# Side-chain swaps in a minibinder against a FabA/FabZ dehydratase

A phenylalanine on a β-strand marks this site, where a binder can both pair with the target's backbone and cover a nonpolar side chain. The target was a beta-hydroxyacyl-(acyl-carrier-protein) dehydratase of the FabA/FabZ family from Eubacteriales, and the binder was an 82-residue miniprotein. All structures and binding outcomes here were predicted by computer, and none was measured.

Target sequence: MRYIFIDKIKNIDKASIEGSKFLCLNEDIFKDHFPNYPMLPAALMVEASIQLGRIFIWKESDFRYTLLPVSFEKFKFYNVITPGNILDISLSINNQEKIEYSINNIISLKTTGYYNEKKCFQGVIAFNIMSFEKLHNEKKCREYLDFLISNYQNDKNVI

Starting binder: GITININNKFESEEELRKALKKRMEKYYKGKKSEKEIDKIADRYIKLFIEYLKEVSPGVPEPVYYNLAFALIVLIIEFYDDN

Computed backbone of the complex, before any changes:
């Protein structure tokens, strides 16, 4: 991954993951934005949600599975984000049904994002569960996840 | 809230462009000319394909086209009308 949109795992359990990204002022993505046009920040928020969902299933499946989005559902965007602060994202399983992690099953994850302590988006992403090797290089992704998990284990398993 | 399905199977950027233009013509009926729609579609396709290739390099090309379509439609229909 050339752009890493999740810098930290803040919490993870069997049904949810929370993560964050610090949005730097000098990121090339912001240089190419249209003035007064919120489209690319929204794309960043959606991509960060996708990456956080992938991190969740990579850890849960030990890199057997990954996720490919198949629908964006009930999305609302509330605020334009600007660089210089932390984007916080929470993903959780959208239904109470037992999750069966197998290829071509659908998992729906509710995503909610906060920026400057204000909700900036919410929605549901339905994902197709796919073989990890179809989309990703395991060495790079495993190094990234190992880094995230090491930092998370320094924090806690607080209930 | 807005719901967008990502079930298209675009094998080329031209297939993406045709489908996006058709969706935008329906959405912008009476609001934008065909020429304006063409300019917006070309601009967004270039922007989102470049973006997706930077953030998720090395995946098959149709993955970029299908995701780009969904992101563009989601953002246009949510932000440009709301």
């Amino acid at each position: 991954m050339r752009y890493i949109f999740i810098d930290k795992i803040k919490n993870i359990d069997k049904a949810s993951i929370e993560g964050s990204k610090f949005l730097c002022l000098n990121e090339d993505i912001f240089k190419d934005h249209f003035p007064n046009y919120p489209m690319l920040p929204a794309a960043l928020m959606v991509e960060a949600s996708i990456q956080l969902g992938r991190i969740f299933i990579w850890k849960e499946s030990d890199f057997r599975y990954t996720l490919l989005p198949v629908s964006f559902e009930k999305f609302k965007f509330y605020n334009v984000i600007t660089p210089g602060n932390i984007l916080d994202i929470s993903l959780s399983i959208n239904n109470q049904e037992k999750i069966e992690y197998s290829i071509n099953n659908i998992i729906s994850l509710k995503t909610t994002g906060y920026y400057n302590e204000k909700k900036c988006f919410q929605g549901v992403i339905a994902f197709n569960i796919m073989s990890f090797e179809k989309l990703h290089n395991e060495k790079k992704c495993r190094e990234y996840l190992d880094f995230l998990i090491s930092n998370y284990q320094n924090d806690k398993n607080v209930i | 809230g807005i719901t967008i399905n990502i079930n298209n199977k675009f094998e080329s950027e031209e297939e993406l462009r045709k489908a996006l233009k058709k969706r935008m013509e329906k959405y912008y009926k009476g609001k934008k000319s065909e020429k304006e729609i063409d300019k917006i579609a070309d601009r967004y396709i270039k922007l989102f394909i470049e973006y997706l290739k930077e953030v998720s390099p090395g995946v098959p090309e149709p993955v970029y086209y299908n995701l780009a379509f969904a992101l563009i439609v989601l953002i246009i229909e949510f932000y440009d009308d709301n």

The binder's first strand initially ran along target residues V70 to F75, which include that phenylalanine, F72. Its third helix covered target F72 and F77, while its second helix lay against target I29, L40, L44 and E47. Every swap below is in the binder, and each variant was made from, and compared with, the running best.

## 1. R43Y/I75M

In the binder's second helix, R43 rested on target F34, and in its third, I75 lay against target M39 and A43. The variant came out level with the starting design in the prediction and was set aside. Y43 still met target F34, while M75 held target M39 but not A43, so neither appeared to add anything.

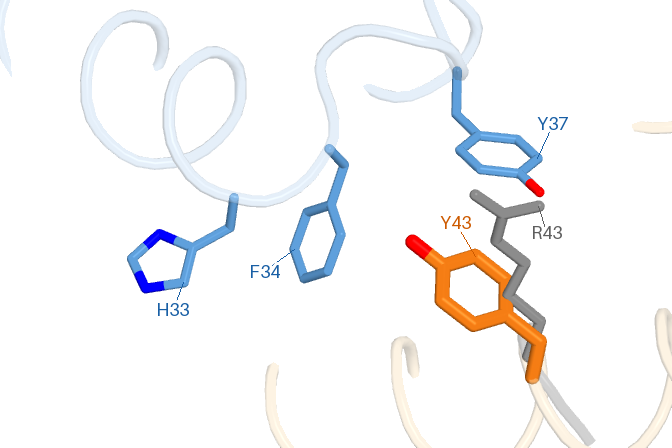
R43Y near target H33, F34 and Y37, with the old side chain gray, the new one orange and target residues blue. These views use one predicted model apiece and draw its polar contacts as dashes; the text follows the consensus of the predictions, so the two can differ.

## 2. I6L/Y44L/P57S

Binder I6 lay along target P69 to F72 and made a backbone hydrogen bond with V70. Binder Y44 touched target Y37, and loop residue P57 grazed target M1. Predicted binding was about unchanged, and the starting design stayed. In a shifted pose, L6 kept only target F72, L44 had no steady partner and S57 remained peripheral. New loop contacts with target L68 may have offset weaker strand pairing.

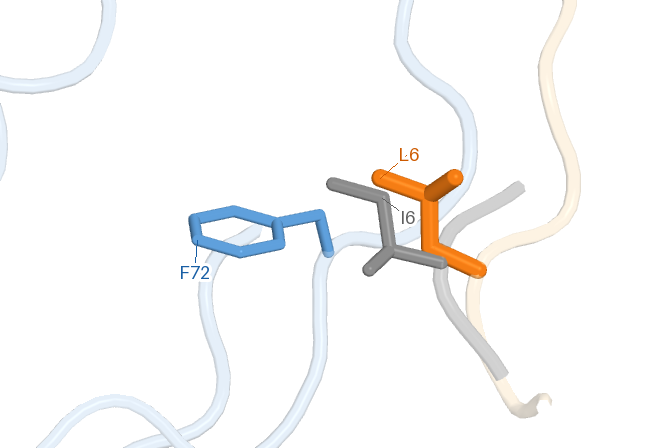
I6L beside target F72, with the old binder overlaid on the new pose.

## 3. I4L/E54R

The backbone of binder I4 paired with target F72, and binder E54 skimmed target R2 and Y3. This was neither a better nor a poorer predicted binder, so it was not kept. The pose moved, and L4 paired with target F77 instead. The new arginine hydrogen-bonded to target H33 but sat near the like charge of target R2, perhaps cancelling any gain.

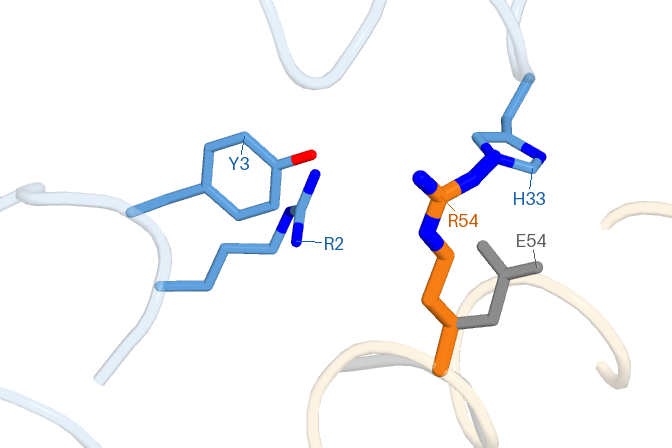
E54R among target R2, Y3 and H33, with the old binder overlaid on the new pose.

## 4. V55M/I75V

Binder V55 sat against target Y3, F5 and E47, and binder I75 against target M39 and A43. The prediction again showed a tie, leaving the starting design in place. As the pose shifted, M55 let go of target F5 and V75 of target A43. These losses do not explain why the variant held its ground.

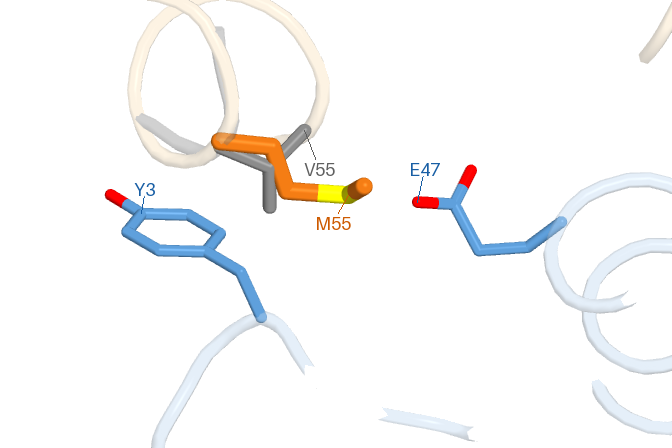
V55M beside target Y3 and E47, with the old binder overlaid on the new pose.

## 5. I6L/F78S

Binder I6 lined target P69 to F72, and F78, near the end of the third helix, leaned on target F77. The pair was predicted to stabilize the complex and became the running best. L6 kept the backbone bond to target V70 and touched S71 and F72, while S78 still reached target F77. Removing a bulky ring may have let the helix settle, although the two swaps were not separated.

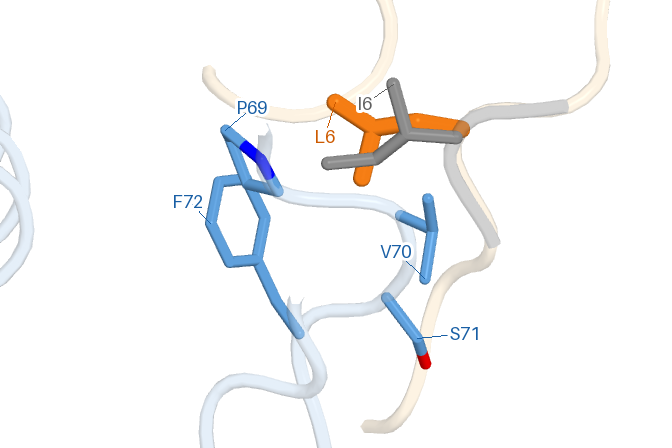
I6L along target P69, V70, S71 and F72.

## 6. I75V/S78H

Binder I75 now nestled among target M39, A42, A43 and F77, with binder S78 also against F77. The variant fell far behind in the prediction and was dropped. The pose changed, V75 retained only target M39, and H78 found no lasting contact. Since I75V had been tolerated in variant 4, the histidine is suspect, though the longer isoleucine may have mattered more once binder F78 was gone.

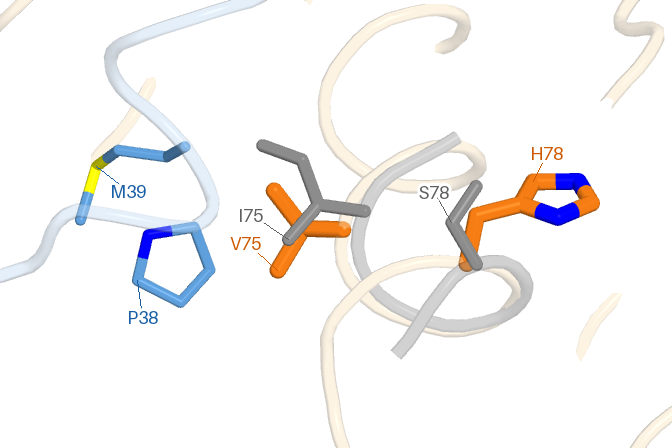
I75V/S78H near target P38 and M39, with the old binder overlaid on the new pose.

## 7. N5K/S78A

On the binder's strand, N5 hydrogen-bonded to target S71, and on its third helix, S78 touched target F77. The result was a better predicted binder, and both swaps were carried forward. K5 lay against target S71 without the hydrogen bond, and A78 stayed on target F77. Binder L74 also reached target V46. Alanine is small and favors helices, which may have helped, but the lysine could equally have contributed.

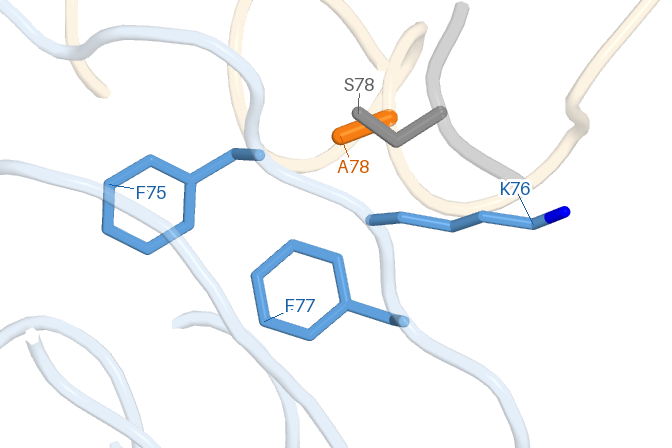
S78A beside target F75, K76 and F77.

## 8. G1Q/K5M/E50M

Binder G1 brushed target K74 and F75, binder K5 rested on target S71, and binder E50 formed a salt bridge with target R2. Together the swaps were predicted to destabilize the complex and were discarded. Q1 reached target K74 and K76, M5 stayed on target S71, and M50 turned to target I29. The added packing may not have repaid the lost charge pair.

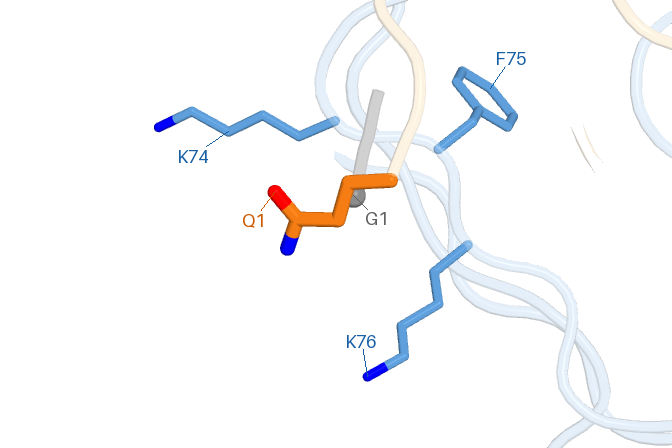
G1Q near target K74, F75 and K76.

## 9. Y51W/P57F/L74V

Binder Y51 touched target Y3, F5 and E47, hydrogen-bonding to the last. Binder P57 met target L135, and binder L74 met target V46, F72 and F75. This was a poorer predicted binder, so the running best stood. W51 spread over target F5, I29, A43, L44 and E47 without the hydrogen bond, F57 moved to target M1, and V74 touched target F72 and F77. Losing the loop's proline or shortening the helix's leucine could have outweighed the larger ring's coverage.

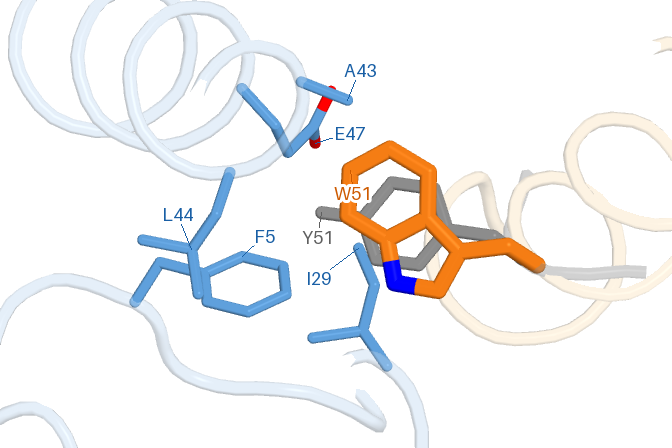
Y51W among target F5, I29, A43, L44 and E47, with the old binder overlaid on the new pose.

## 10. L6W/R43Q

Binder L6 touched target V70 and F72 and paired with the V70 backbone, while binder R43 lay on target H33. The variant came out behind in the prediction and was not kept. W6 still touched target V70 but lost both the backbone bond and F72, and Q43 had no steady partner. Tryptophan was probably too large to let the strands close at this point.

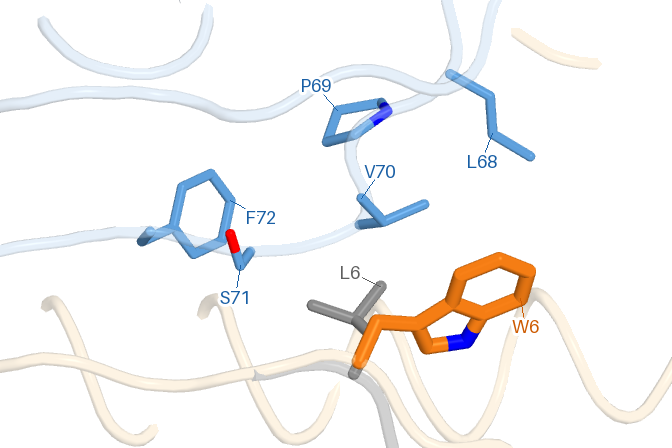
L6W beside target L68, P69, V70, S71 and F72.

## 11. I2V/Y51F

Binder I2 paired with the backbone of target K74 and F75 and touched the F75 side chain. Binder Y51 lay on target Y3, F5 and E47, with its hydrogen bond to E47. Predicted stability was about the same, and the running best remained. V2 preserved the backbone pairing, and F51 covered target F5, I29, A43, L44 and E47. The tyrosine hydroxyl therefore seemed dispensable with a similar ring in place.

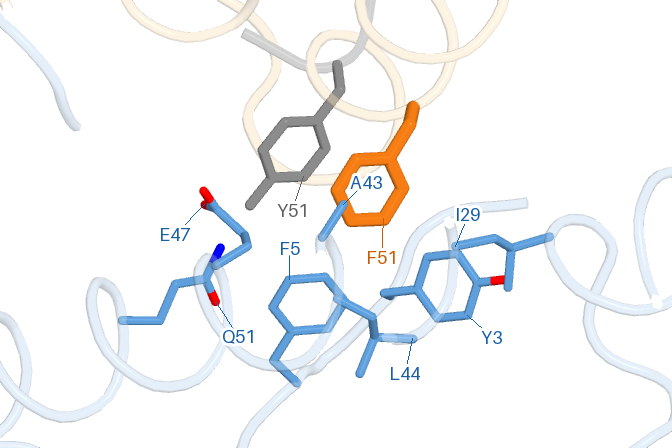
Y51F among target Y3, F5, I29, A43, L44, E47 and Q51.

## 12. Y51K/P57L/A78E

Binder Y51 again started on target Y3, F5 and E47, with binder P57 on target L135 and binder A78 on target F77. The swaps were predicted to destabilize the complex and were left behind. In an altered pose, K51 made no steady contact, L57 met target I4, and E78 only grazed target F75. Charged side chains probably suited these largely nonpolar patches poorly, though the proline was lost too.

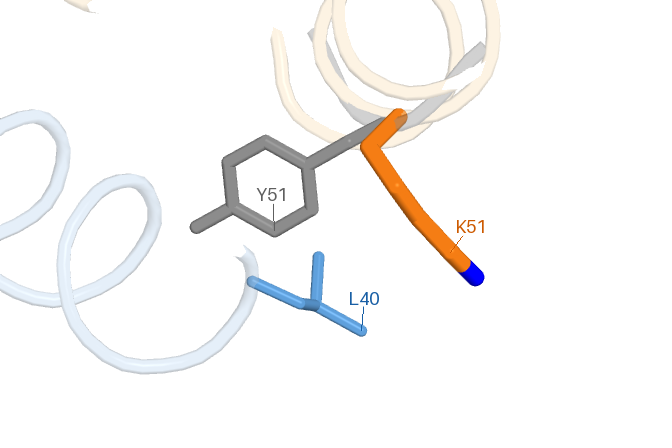
Y51K near target L40, with the old binder overlaid on the new pose.

## 13. E54K/A70G/A78S

Binder E54 lay against target R2 and Y3, binder A70 against target F72, and binder A78 against target F77. This combination came out ahead in the prediction and became the running best. The pose shifted, and K54 formed a salt bridge with target D28. G70 hardly touched target F72, and S78 stayed on target F77. Binder N8 also gained target L68 and a hydrogen bond to the P69 backbone. The charge pair and the room left by glycine are both plausible contributors.

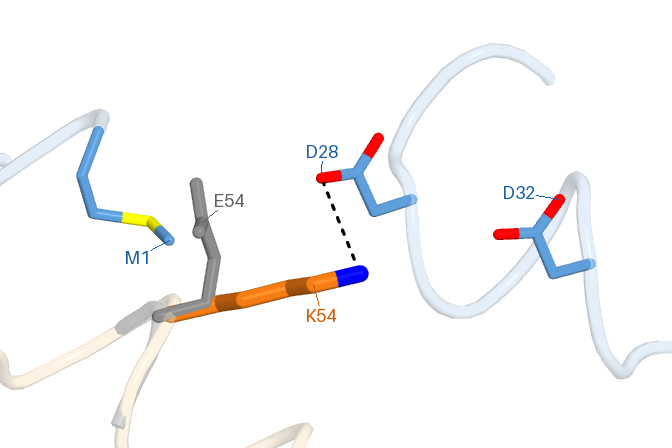
E54K near target M1, D28 and D32, with the old binder overlaid on the new pose.

## 14. L52Y/S56V

Binder L52 rested on target E47, and S56, just beyond the second helix, lightly touched target E47, Q51 and R54. The variant was a much poorer predicted binder and was abandoned. Y52 only skimmed target E47, V56 made little contact, and binder N8 lost its hold on target L68 and P69. Larger side chains near this polar patch may have disturbed how the whole binder sat.

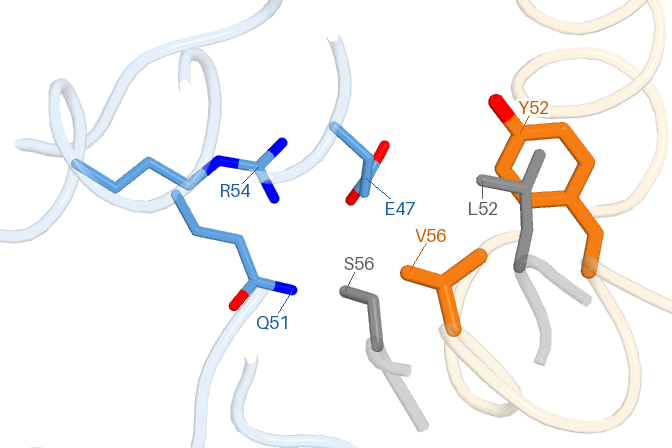
L52Y/S56V near target E47, Q51 and R54.

## 15. I4S/N8F

Binder I4 paired with the backbone of target F72, and binder N8 touched target L68 while hydrogen-bonding to the P69 backbone. The variant landed far behind in the prediction and was dropped. No reliable placement of the binder emerged, so no new contacts could be read. Serine favors strands less than isoleucine, and phenylalanine lacks asparagine's amide, so both may have loosened the strand.

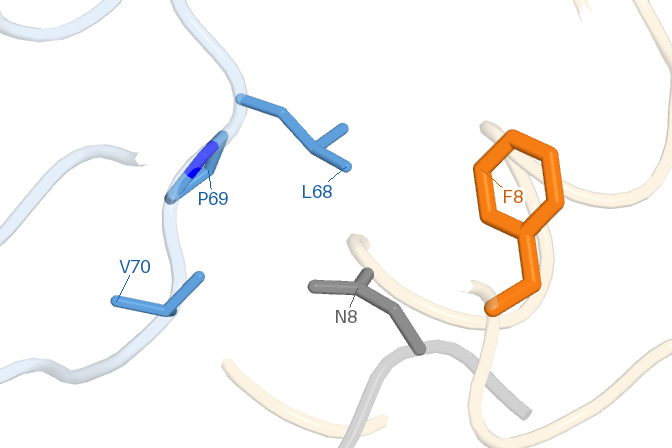
N8F near target L68, P69 and V70, with the variant overlaid on the earlier design's pose.

## 16. N8F/I75L

Binder N8 held target L68 and P69, and binder I75 lay on target M39, A42 and A43. These swaps were predicted to destabilize the complex severely, and neither was kept. L75 retained the isoleucine's partners and added target F77, whereas F8 had no steady contact. That pointed toward the lost asparagine as the larger problem.

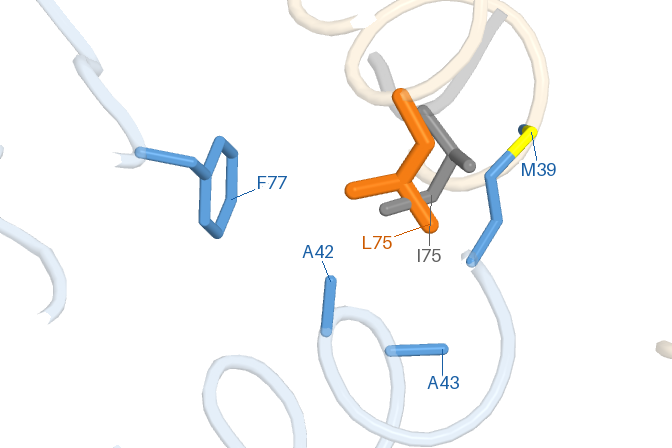
I75L among target M39, A42, A43 and F77.

## 17. L6V/V59I/I75L

Binder L6 ran along target P69 to F72, binder V59 brushed target L135 and H136, and binder I75 covered target M39, A42 and A43. The outcome was a poorer predicted binder, and the running best stayed. V6 kept the backbone bond to target V70, I59 settled on target L135, and L75 again added target F77. Binder N8, however, lost target L68 and P69, perhaps because the shorter valine changed how the strand's end sat.

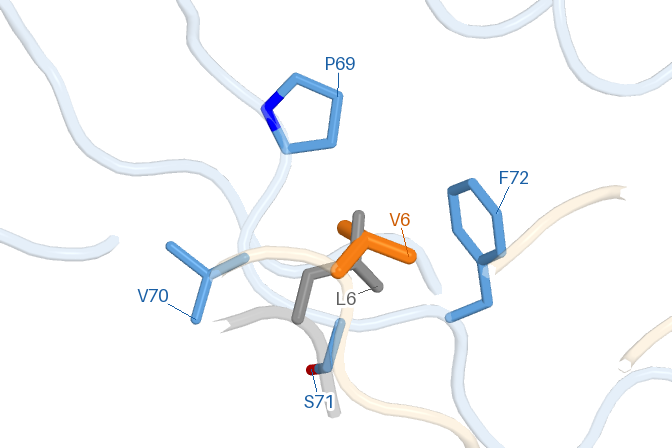
L6V along target P69, V70, S71 and F72.

## 18. N8L/G70I

Binder N8 touched target L68 and hydrogen-bonded to P69, while binder G70 only just reached target F72. The variant came out far behind in the prediction and was set aside. L8 merely grazed target L68. I70 pressed on target F72, and binder L6 lost that ring. The isoleucine may have crowded the strand away just as the asparagine's hydrogen bond disappeared.

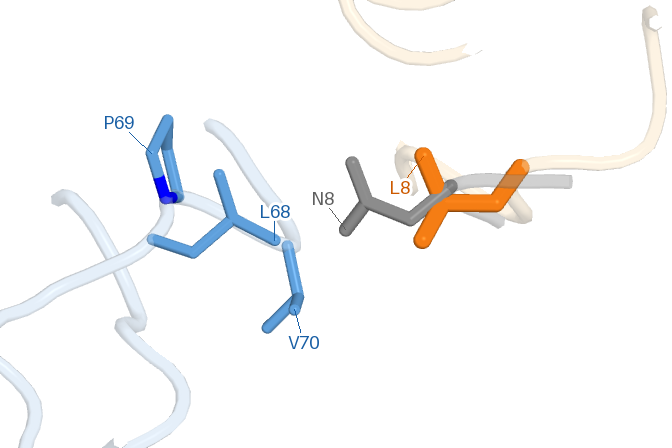
N8L near target L68, P69 and V70.

## What the predictions favor

The best design overall was variant 13, carrying N5K/I6L/E54K/A70G/F78S relative to the start. It was a far better predicted binder than the starting design, and its interface was modelled with confidence.

Final binder: GITIKLNNKFESEEELRKALKKRMEKYYKGKKSEKEIDKIADRYIKLFIEYLKKVSPGVPEPVYYNLAFGLIVLIIESYDDN

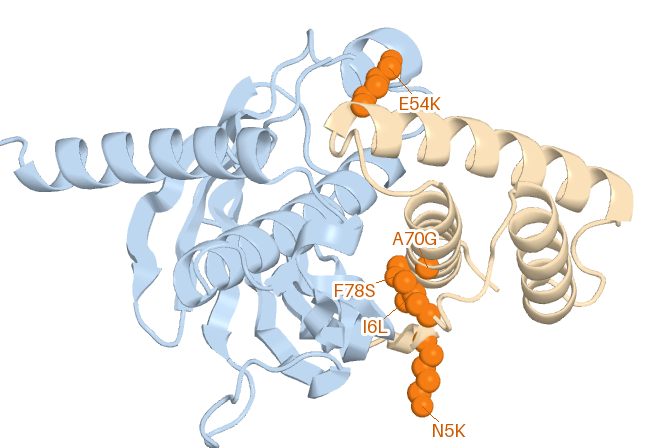
The whole final complex, with the target pale blue, the binder pale orange and side chains that differ from the start as orange spheres.

The predictions favor a binder strand whose positions 2, 4 and 6 pair with the backbone of target V70 to F75, with a medium aliphatic side chain such as leucine at 6. They also favor asparagine at binder position 8, bonded to target P69. Every variant that replaced it fell far behind, although each carried another swap.

On the third helix, binder L71, L74 and I75 supply nonpolar cover for target V46, F72, F77 and the M39 to A43 patch. Small residues are favored beside the target's rings: glycine or alanine at binder position 70, and serine or alanine at 78. On the second helix, the predictions favor tyrosine or phenylalanine at 51, facing target I29 and L44, and are consistent with a benefit from lysine at 54, opposite target D28.

The changes to avoid, all seen only in combination, are tryptophan at binder position 6, added bulk at 52, 56 or 70, large nonpolar replacements for P57, and charge at 51 or 78. Extra contacts alone did not make a better predicted binder.